# Fitting a minibinder to a DUF3224 protein

A phenylalanine lies on a strand of the target, with two binder helices and a loop gathered around it. The target is a DUF3224 domain-containing protein from Actinomycetes, and its partner is a 93-residue minibinder.

Target sequence: MTSTTGTFTVAEFNPQPYSAQVETGLPNGYVLMRKEFSGAISGTAYTQFVFAFDEQRGGTYVAMESFTGSIDGLEGTCNIAHSATATGGDRSHELVIIVPGSGTGALAGISGTGSIVIDTDGTHHLNLDYNIAS

Starting binder: GVEKYVDRVMEENGDSDPLLRELAVKVFEVLRDEHGIDVEKDAGDIYYVVKTLFMFNRLFPDEMDSEYSPELGNVDRFVDLATKAVLNYLKQR

In silico complex, binder last:
Amino acid sequence: MTSTTGTFTVAEFNPQPYSAQVETGLPNGYVLMRKEFSGAISGTAYTQFVFAFDEQRGGTYVAMESFTGSIDGLEGTCNIAHSATATGGDRSHELVIIVPGSGTGALAGISGTGSIVIDTDGTHHLNLDYNIAS
Amino acid sequence: GVEKYVDRVMEENGDSDPLLRELAVKVFEVLRDEHGIDVEKDAGDIYYVVKTLFMFNRLFPDEMDSEYSPELGNVDRFVDLATKAVLNYLKQR
């Protein structure tokens, strides 16, 4: 198990035309995002977000992210799934997973978990704890 | 100005946050003045995009770049990102 980190910025944030087939108690939506990573995790990720939340009640997003670049000098691609719930200012059900089987190139066989955090200076980090199976 | 269109769509959505209103007005103004968008016709779509970005910044700041946070004073950067997002949205629908 290897621990690593990268910082990221949001380069694109594009809500999509979306109409849920079922109207629930929360607004639903779909967003496409592009992130640029620097550091030991460097490259580009394209993220699909689906959500059910509003400002006052909170809610949940679930995301599937396609990364291309380098992790600790290992070049390739992989998927990173992540989600979080926000309710009343609290965060819960936070998840970051490197999707097993998604790795290519030097990332073939990668799996693991992680976290997304904000430093006190506002810098955003993706932290990964990963293993590479042969 | 554009305030009447923003106030209408906010009322239709049950929204009253003053910061959201300020941000939406600024985005509507940029779209009308700099991009020739018919902001009356497209008010609902424009507002959806602005509100979505606003909600992500407030609820999930760890997924967003703090340079776009209007609560941290980065109003111009928020407006720039939201404007680009609206233009992309309008092209796709």

All structures are computed, and each mutation's effect is inferred from the modelled interface rather than measured. Every step mutates the current lead, the best binder so far.

## Step 1: D to Q at position 62

True or false: this mutation would cost the binder some of its binding.

Prediction: False; it gains binding. In the binder's loop, D62 forms a salt bridge with target R91 but sits near the like-charged target E94. Q62 hydrogen-bonds to R91 and still packs against target I116 and I118. A neutral amide probably avoids repulsion while preserving the fit. This becomes the current lead.

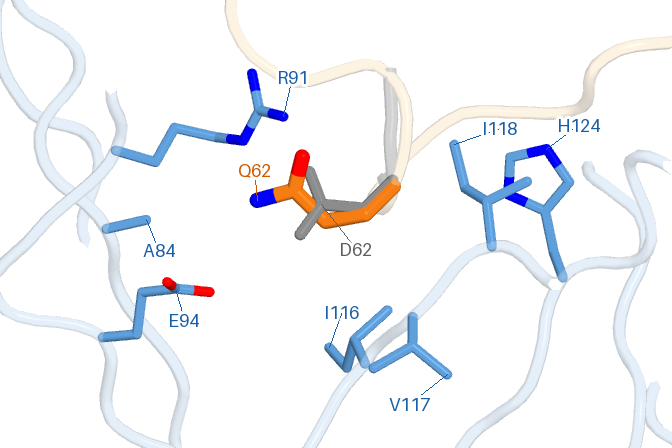
D to Q at position 62, old side chain gray and new orange, with target R91, E94, I116 and I118 in blue. Only one of the repeated predictions is pictured each time, with dashes for its possible hydrogen bonds; a bond that most other predictions lack is treated as absent in the text.

## Step 2: F to V at position 60

Does this variant bind less or more avidly than the current lead?

Prediction: Less avidly. The binder's F60 nestles against target F53, Y61, A84, T85 and A86. V60 touches only target H124, and nearby backbone hydrogen bonds disappear. Valine seems too small for this pocket, so F60 stays.

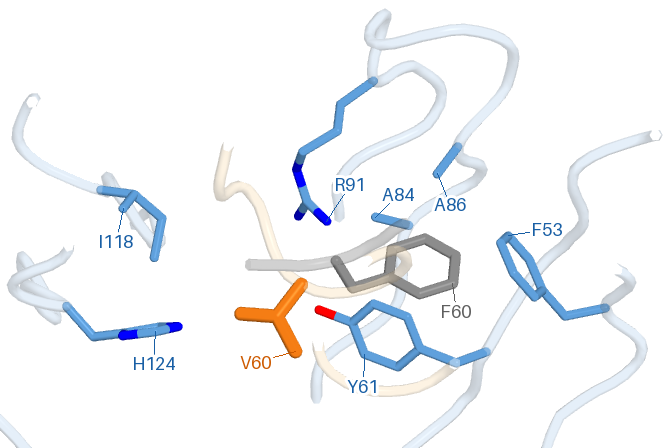
F to V at position 60, with target F53, Y61 and H124.

## Step 3: V to T at position 49, D to E at position 65

Does binding survive these mutations intact?

Prediction: No, it weakens. Binder T49 still meets target P15, though with a more polar side chain. Binder E65 keeps the hydrogen bond to target V10's backbone but stops packing against that residue. Either could be responsible, and neither is kept.

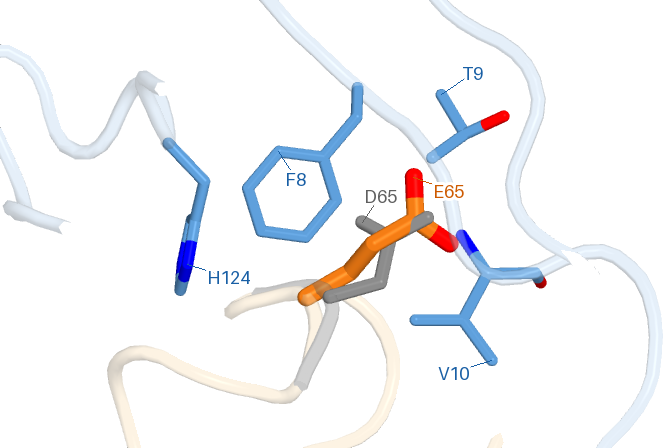
D to E at position 65, with target T9 and V10.

## Step 4: L to W at position 53, A to F at position 85

How do these mutations rate for binding?

Prediction: Harmful, most likely. Binder W53 adds target V10 to its F13 contact, and binder F85 packs against target E12 and F13, where alanine hardly reached. However, binder E63 loses its links to target K35, F49 and H82. The bulk may unsettle the loop; both are dropped.

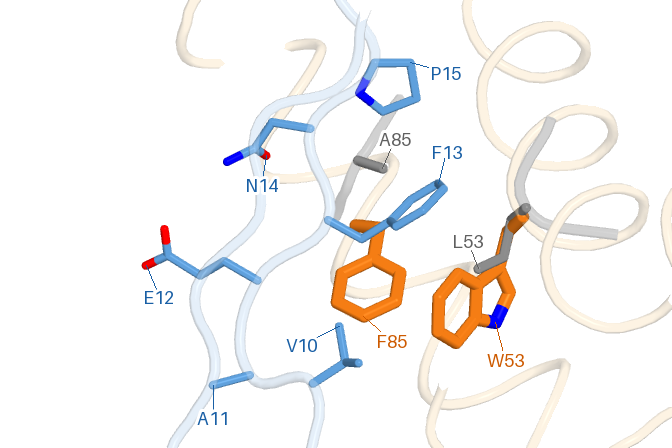
L to W at position 53 and A to F at position 85, with target V10, E12 and F13.

## Step 5: F to E at position 60, A to S at position 85

True or false: this pair would cost the binder some of its binding.

Prediction: True, much binding is lost. Binder S85 gains a hydrogen bond to target F13's backbone, but E60 abandons phenylalanine's packing and the binder shifts. A charge plausibly suits that hydrophobic pocket poorly, though serine's share is unknown. Neither is kept.

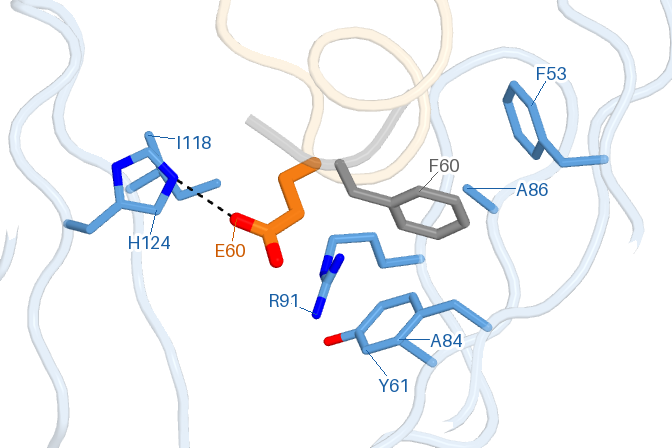
F to E at position 60, with target F53, Y61 and R91.

## Step 6: F to Y at position 56

Is this variant's binding less or more avid than the current lead's?

Prediction: Far less avid. On the binder's third helix, F56 rests among target F13, F49, F51 and F53. Y56 trades the last two for target M33. Its hydroxyl probably fits badly among these nonpolar groups, and the mutation is dropped.

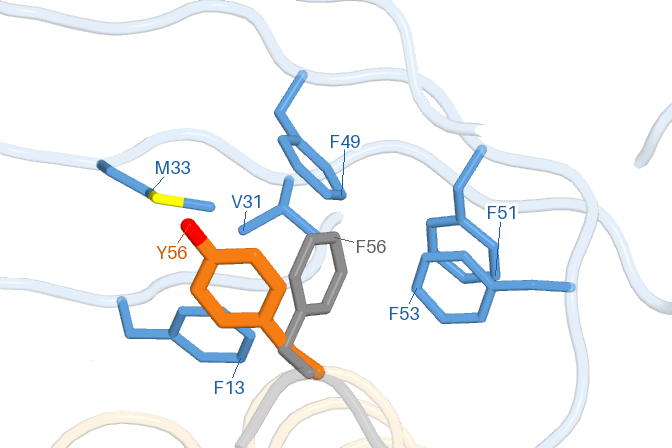
F to Y at position 56, with target F13, M33, F49, F51 and F53.

## Step 7: I to V at position 37, F to M at position 56

Does binding come through this pair intact?

Prediction: Yes, and it improves. Binder position 37 makes no lasting target contact either way. M56 retains target F13 and F49, while binder E63 switches its salt bridge from target K35 to R91. Flexible, nonpolar methionine may settle better than a ring, although its effect is not isolated. Both mutations join the current lead.

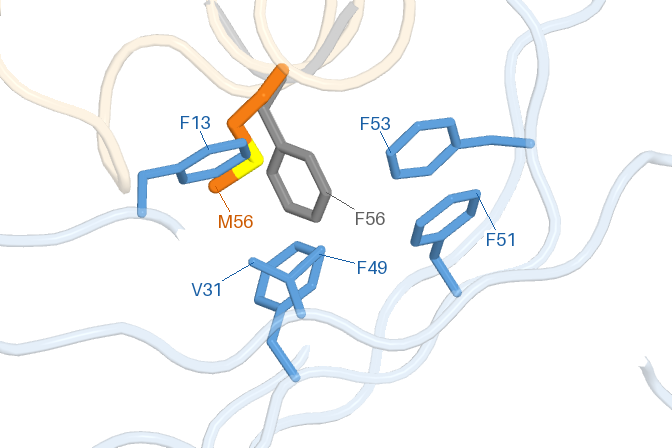
F to M at position 56, with target F13, F49, F51 and F53.

## Step 8: Q to D at position 62, N to G at position 74

How does this pair rate for binding?

Prediction: Very harmful, most likely. Binder D62 regains the salt bridge with target R91, but approaches target E94 again and loses contact with target V117 and H124. Position 74 is off the interface, though glycine could loosen its loop. Neither is kept.

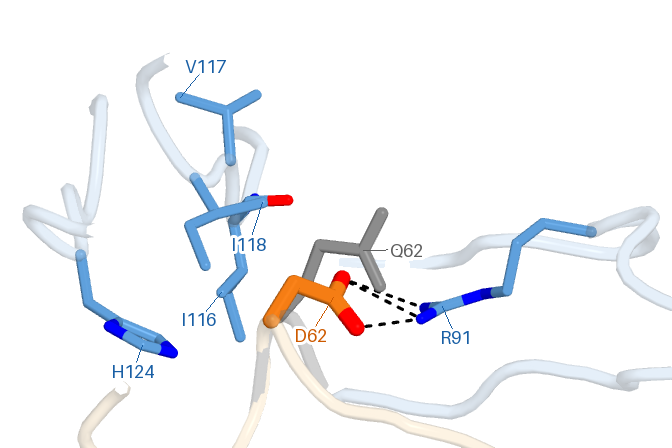
Q to D at position 62, with target R91, V117 and H124.

## Step 9: L to I at position 59

True or false: this mutation would cost the binder some of its binding.

Prediction: False; binding is about the same. Binder I59 keeps target F53 and exchanges target G58 and A86 for D54 and E55. Either hydrophobic shape apparently serves here. The current lead keeps L59.

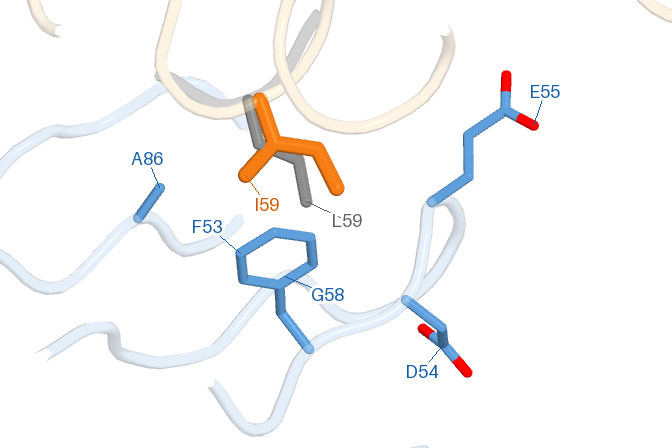
L to I at position 59, with target F53, D54, E55, G58 and A86.

## Step 10: M to V at position 55, L to M at position 81

Does this variant bind less or more avidly than the current lead?

Prediction: More avidly. Binder V55 holds target F53 and E55 while releasing D54. On the binder's fourth helix, M81 adds target E12 to leucine's F13 contact. A compact residue at one site and longer reach at the other may both help. The pair is carried forward.

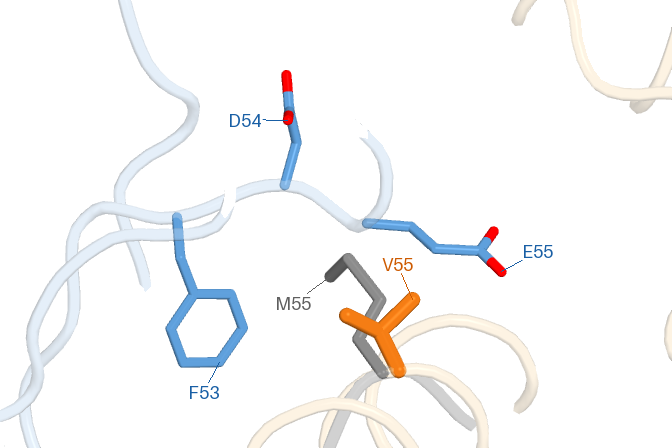
M to V at position 55, with target F53, D54 and E55.

## Step 11: V to I at position 49, E to Q at position 63

Does binding survive these mutations intact?

Prediction: No, it weakens sharply. Binder I49 still touches target P15. Binder Q63 hydrogen-bonds to target K35 and Y61 but cannot form the salt bridge with target R91. The missing charge is a plausible cause, though isoleucine may contribute. Both are dropped.

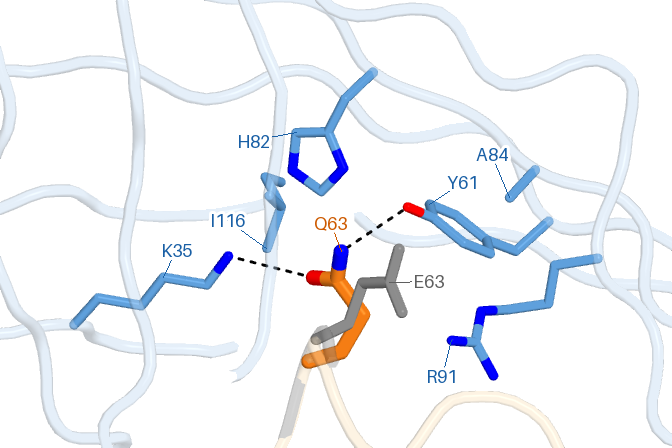
E to Q at position 63, with target K35, Y61 and R91.

## Step 12: F to L at position 60, M to I at position 81

What rating do these mutations earn for binding?

Prediction: Harmful, most likely. Binder L60 reaches target F53 and Y61 but no longer A84, T85 or A86. Binder I81 loses target E12 and only grazes F13. Thinner packing at either site could explain the decline, and neither is kept.

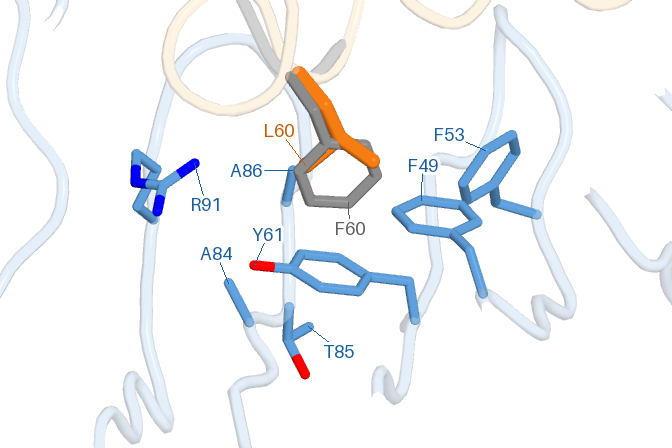
F to L at position 60, with target F53, Y61, A84, T85 and A86.

## Step 13: V to M at position 55, Q to D at position 62

True or false: this pair would cost the binder some of its binding.

Prediction: True, much binding is lost. Binder M55 recovers target D54, while D62 loses target V117. As in step 8, D62 pairs with target R91 and binder E63 turns to target K35, suggesting that the neighbouring acids compete. Methionine's part is unresolved; both are dropped.

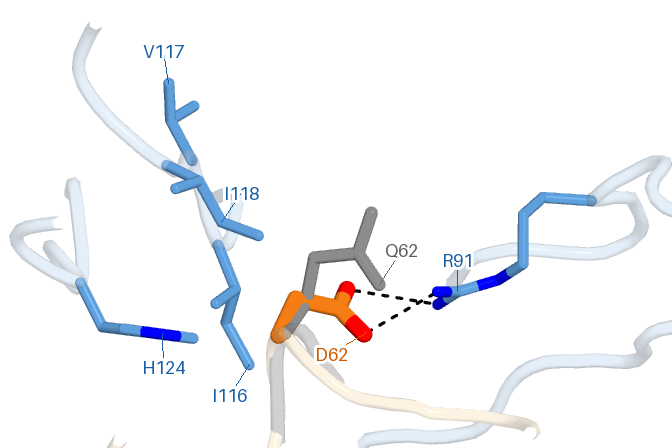
Q to D at position 62, with target R91, I116, V117 and I118.

## Step 14: R to W at position 58, L to D at position 59

Is this variant's binding less or more avid than the current lead's?

Prediction: Far less avid. Binder W58 forfeits arginine's salt bridge with target E55. Binder D59 leaves target F53, G58 and A86 and lies against that same glutamate. Lost attraction and lost hydrophobic packing probably combine. Neither is kept.

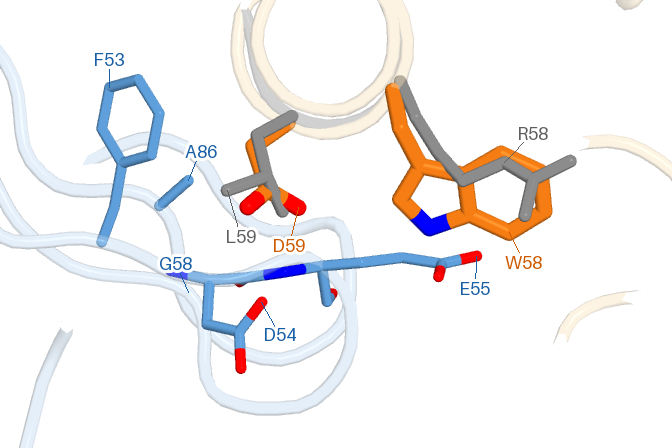
R to W at position 58 and L to D at position 59, with target F53, E55 and A86.

## Step 15: Q to S at position 62

Does binding come through this mutation intact?

Prediction: No, it weakens greatly. Binder S62 hydrogen-bonds to target R91 and touches I118, but falls short of target I116 and V117. Neutrality alone seems insufficient without glutamine's length, so Q62 stays.

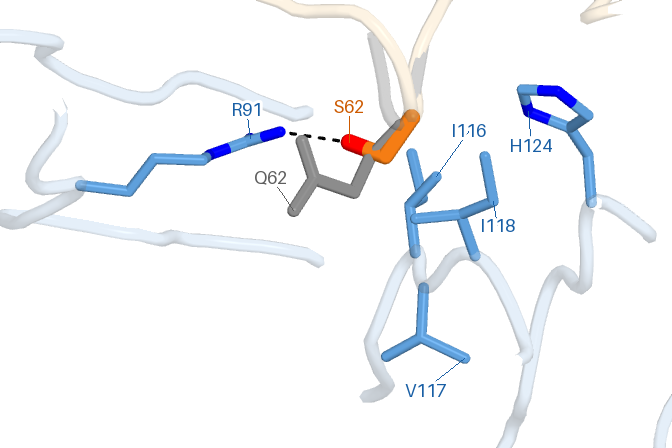
Q to S at position 62, with target R91, I116, V117 and I118.

## Step 16: V to A at position 86

How does this mutation rate for binding?

Prediction: Neutral, most likely. Neither residue makes a persistent target contact from this spot on the binder's fourth helix, which may explain the indifference. The current lead keeps V86.

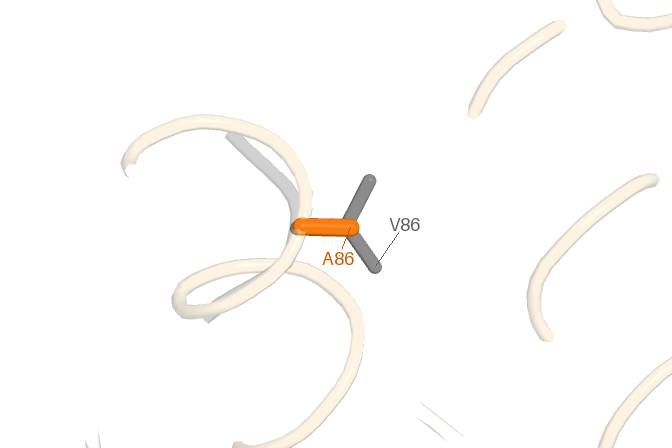
V to A at position 86, with no target residue near enough to be drawn.

## What this target wants

The best design comes from step 10. It carries V37, V55, M56, Q62 and M81, and its confidently modelled interface is predicted to bind far better than the starting one.

Final binder: GVEKYVDRVMEENGDSDPLLRELAVKVFEVLRDEHGVDVEKDAGDIYYVVKTLFVMNRLFPQEMDSEYSPELGNVDRFVDMATKAVLNYLKQR

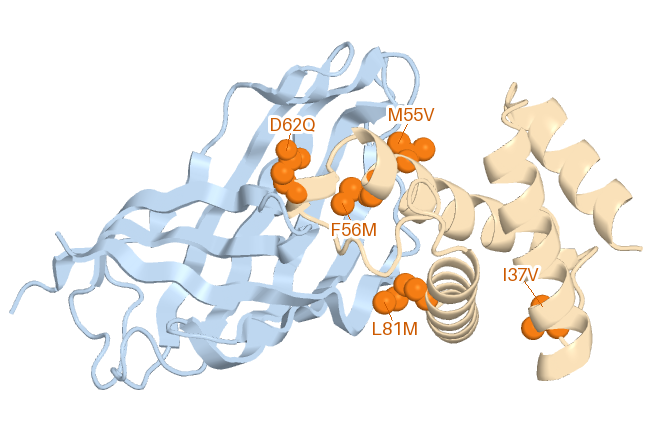
The whole final complex, target pale blue and binder pale orange, with changed side chains as orange spheres.

The predictions favor a hydrophobic centre: binder F60 in the pocket by target F53 and Y61, M56 against target F13 and F49, and leucine or isoleucine at binder position 59. Binder V55 and M81 are favored as a pair.

Around that centre, they favor a long, neutral side chain at binder position 62, in a loop that hydrogen-bonds to target V10 and H124. With less certainty, they support binder E63 opposite target R91 and binder R58 opposite target E55.

They disfavor shrinking binder position 60, tyrosine at 56, and aspartate or serine at 62. Paired mutations also caution against acids at binder positions 59 and 60 and large rings at 53 and 85.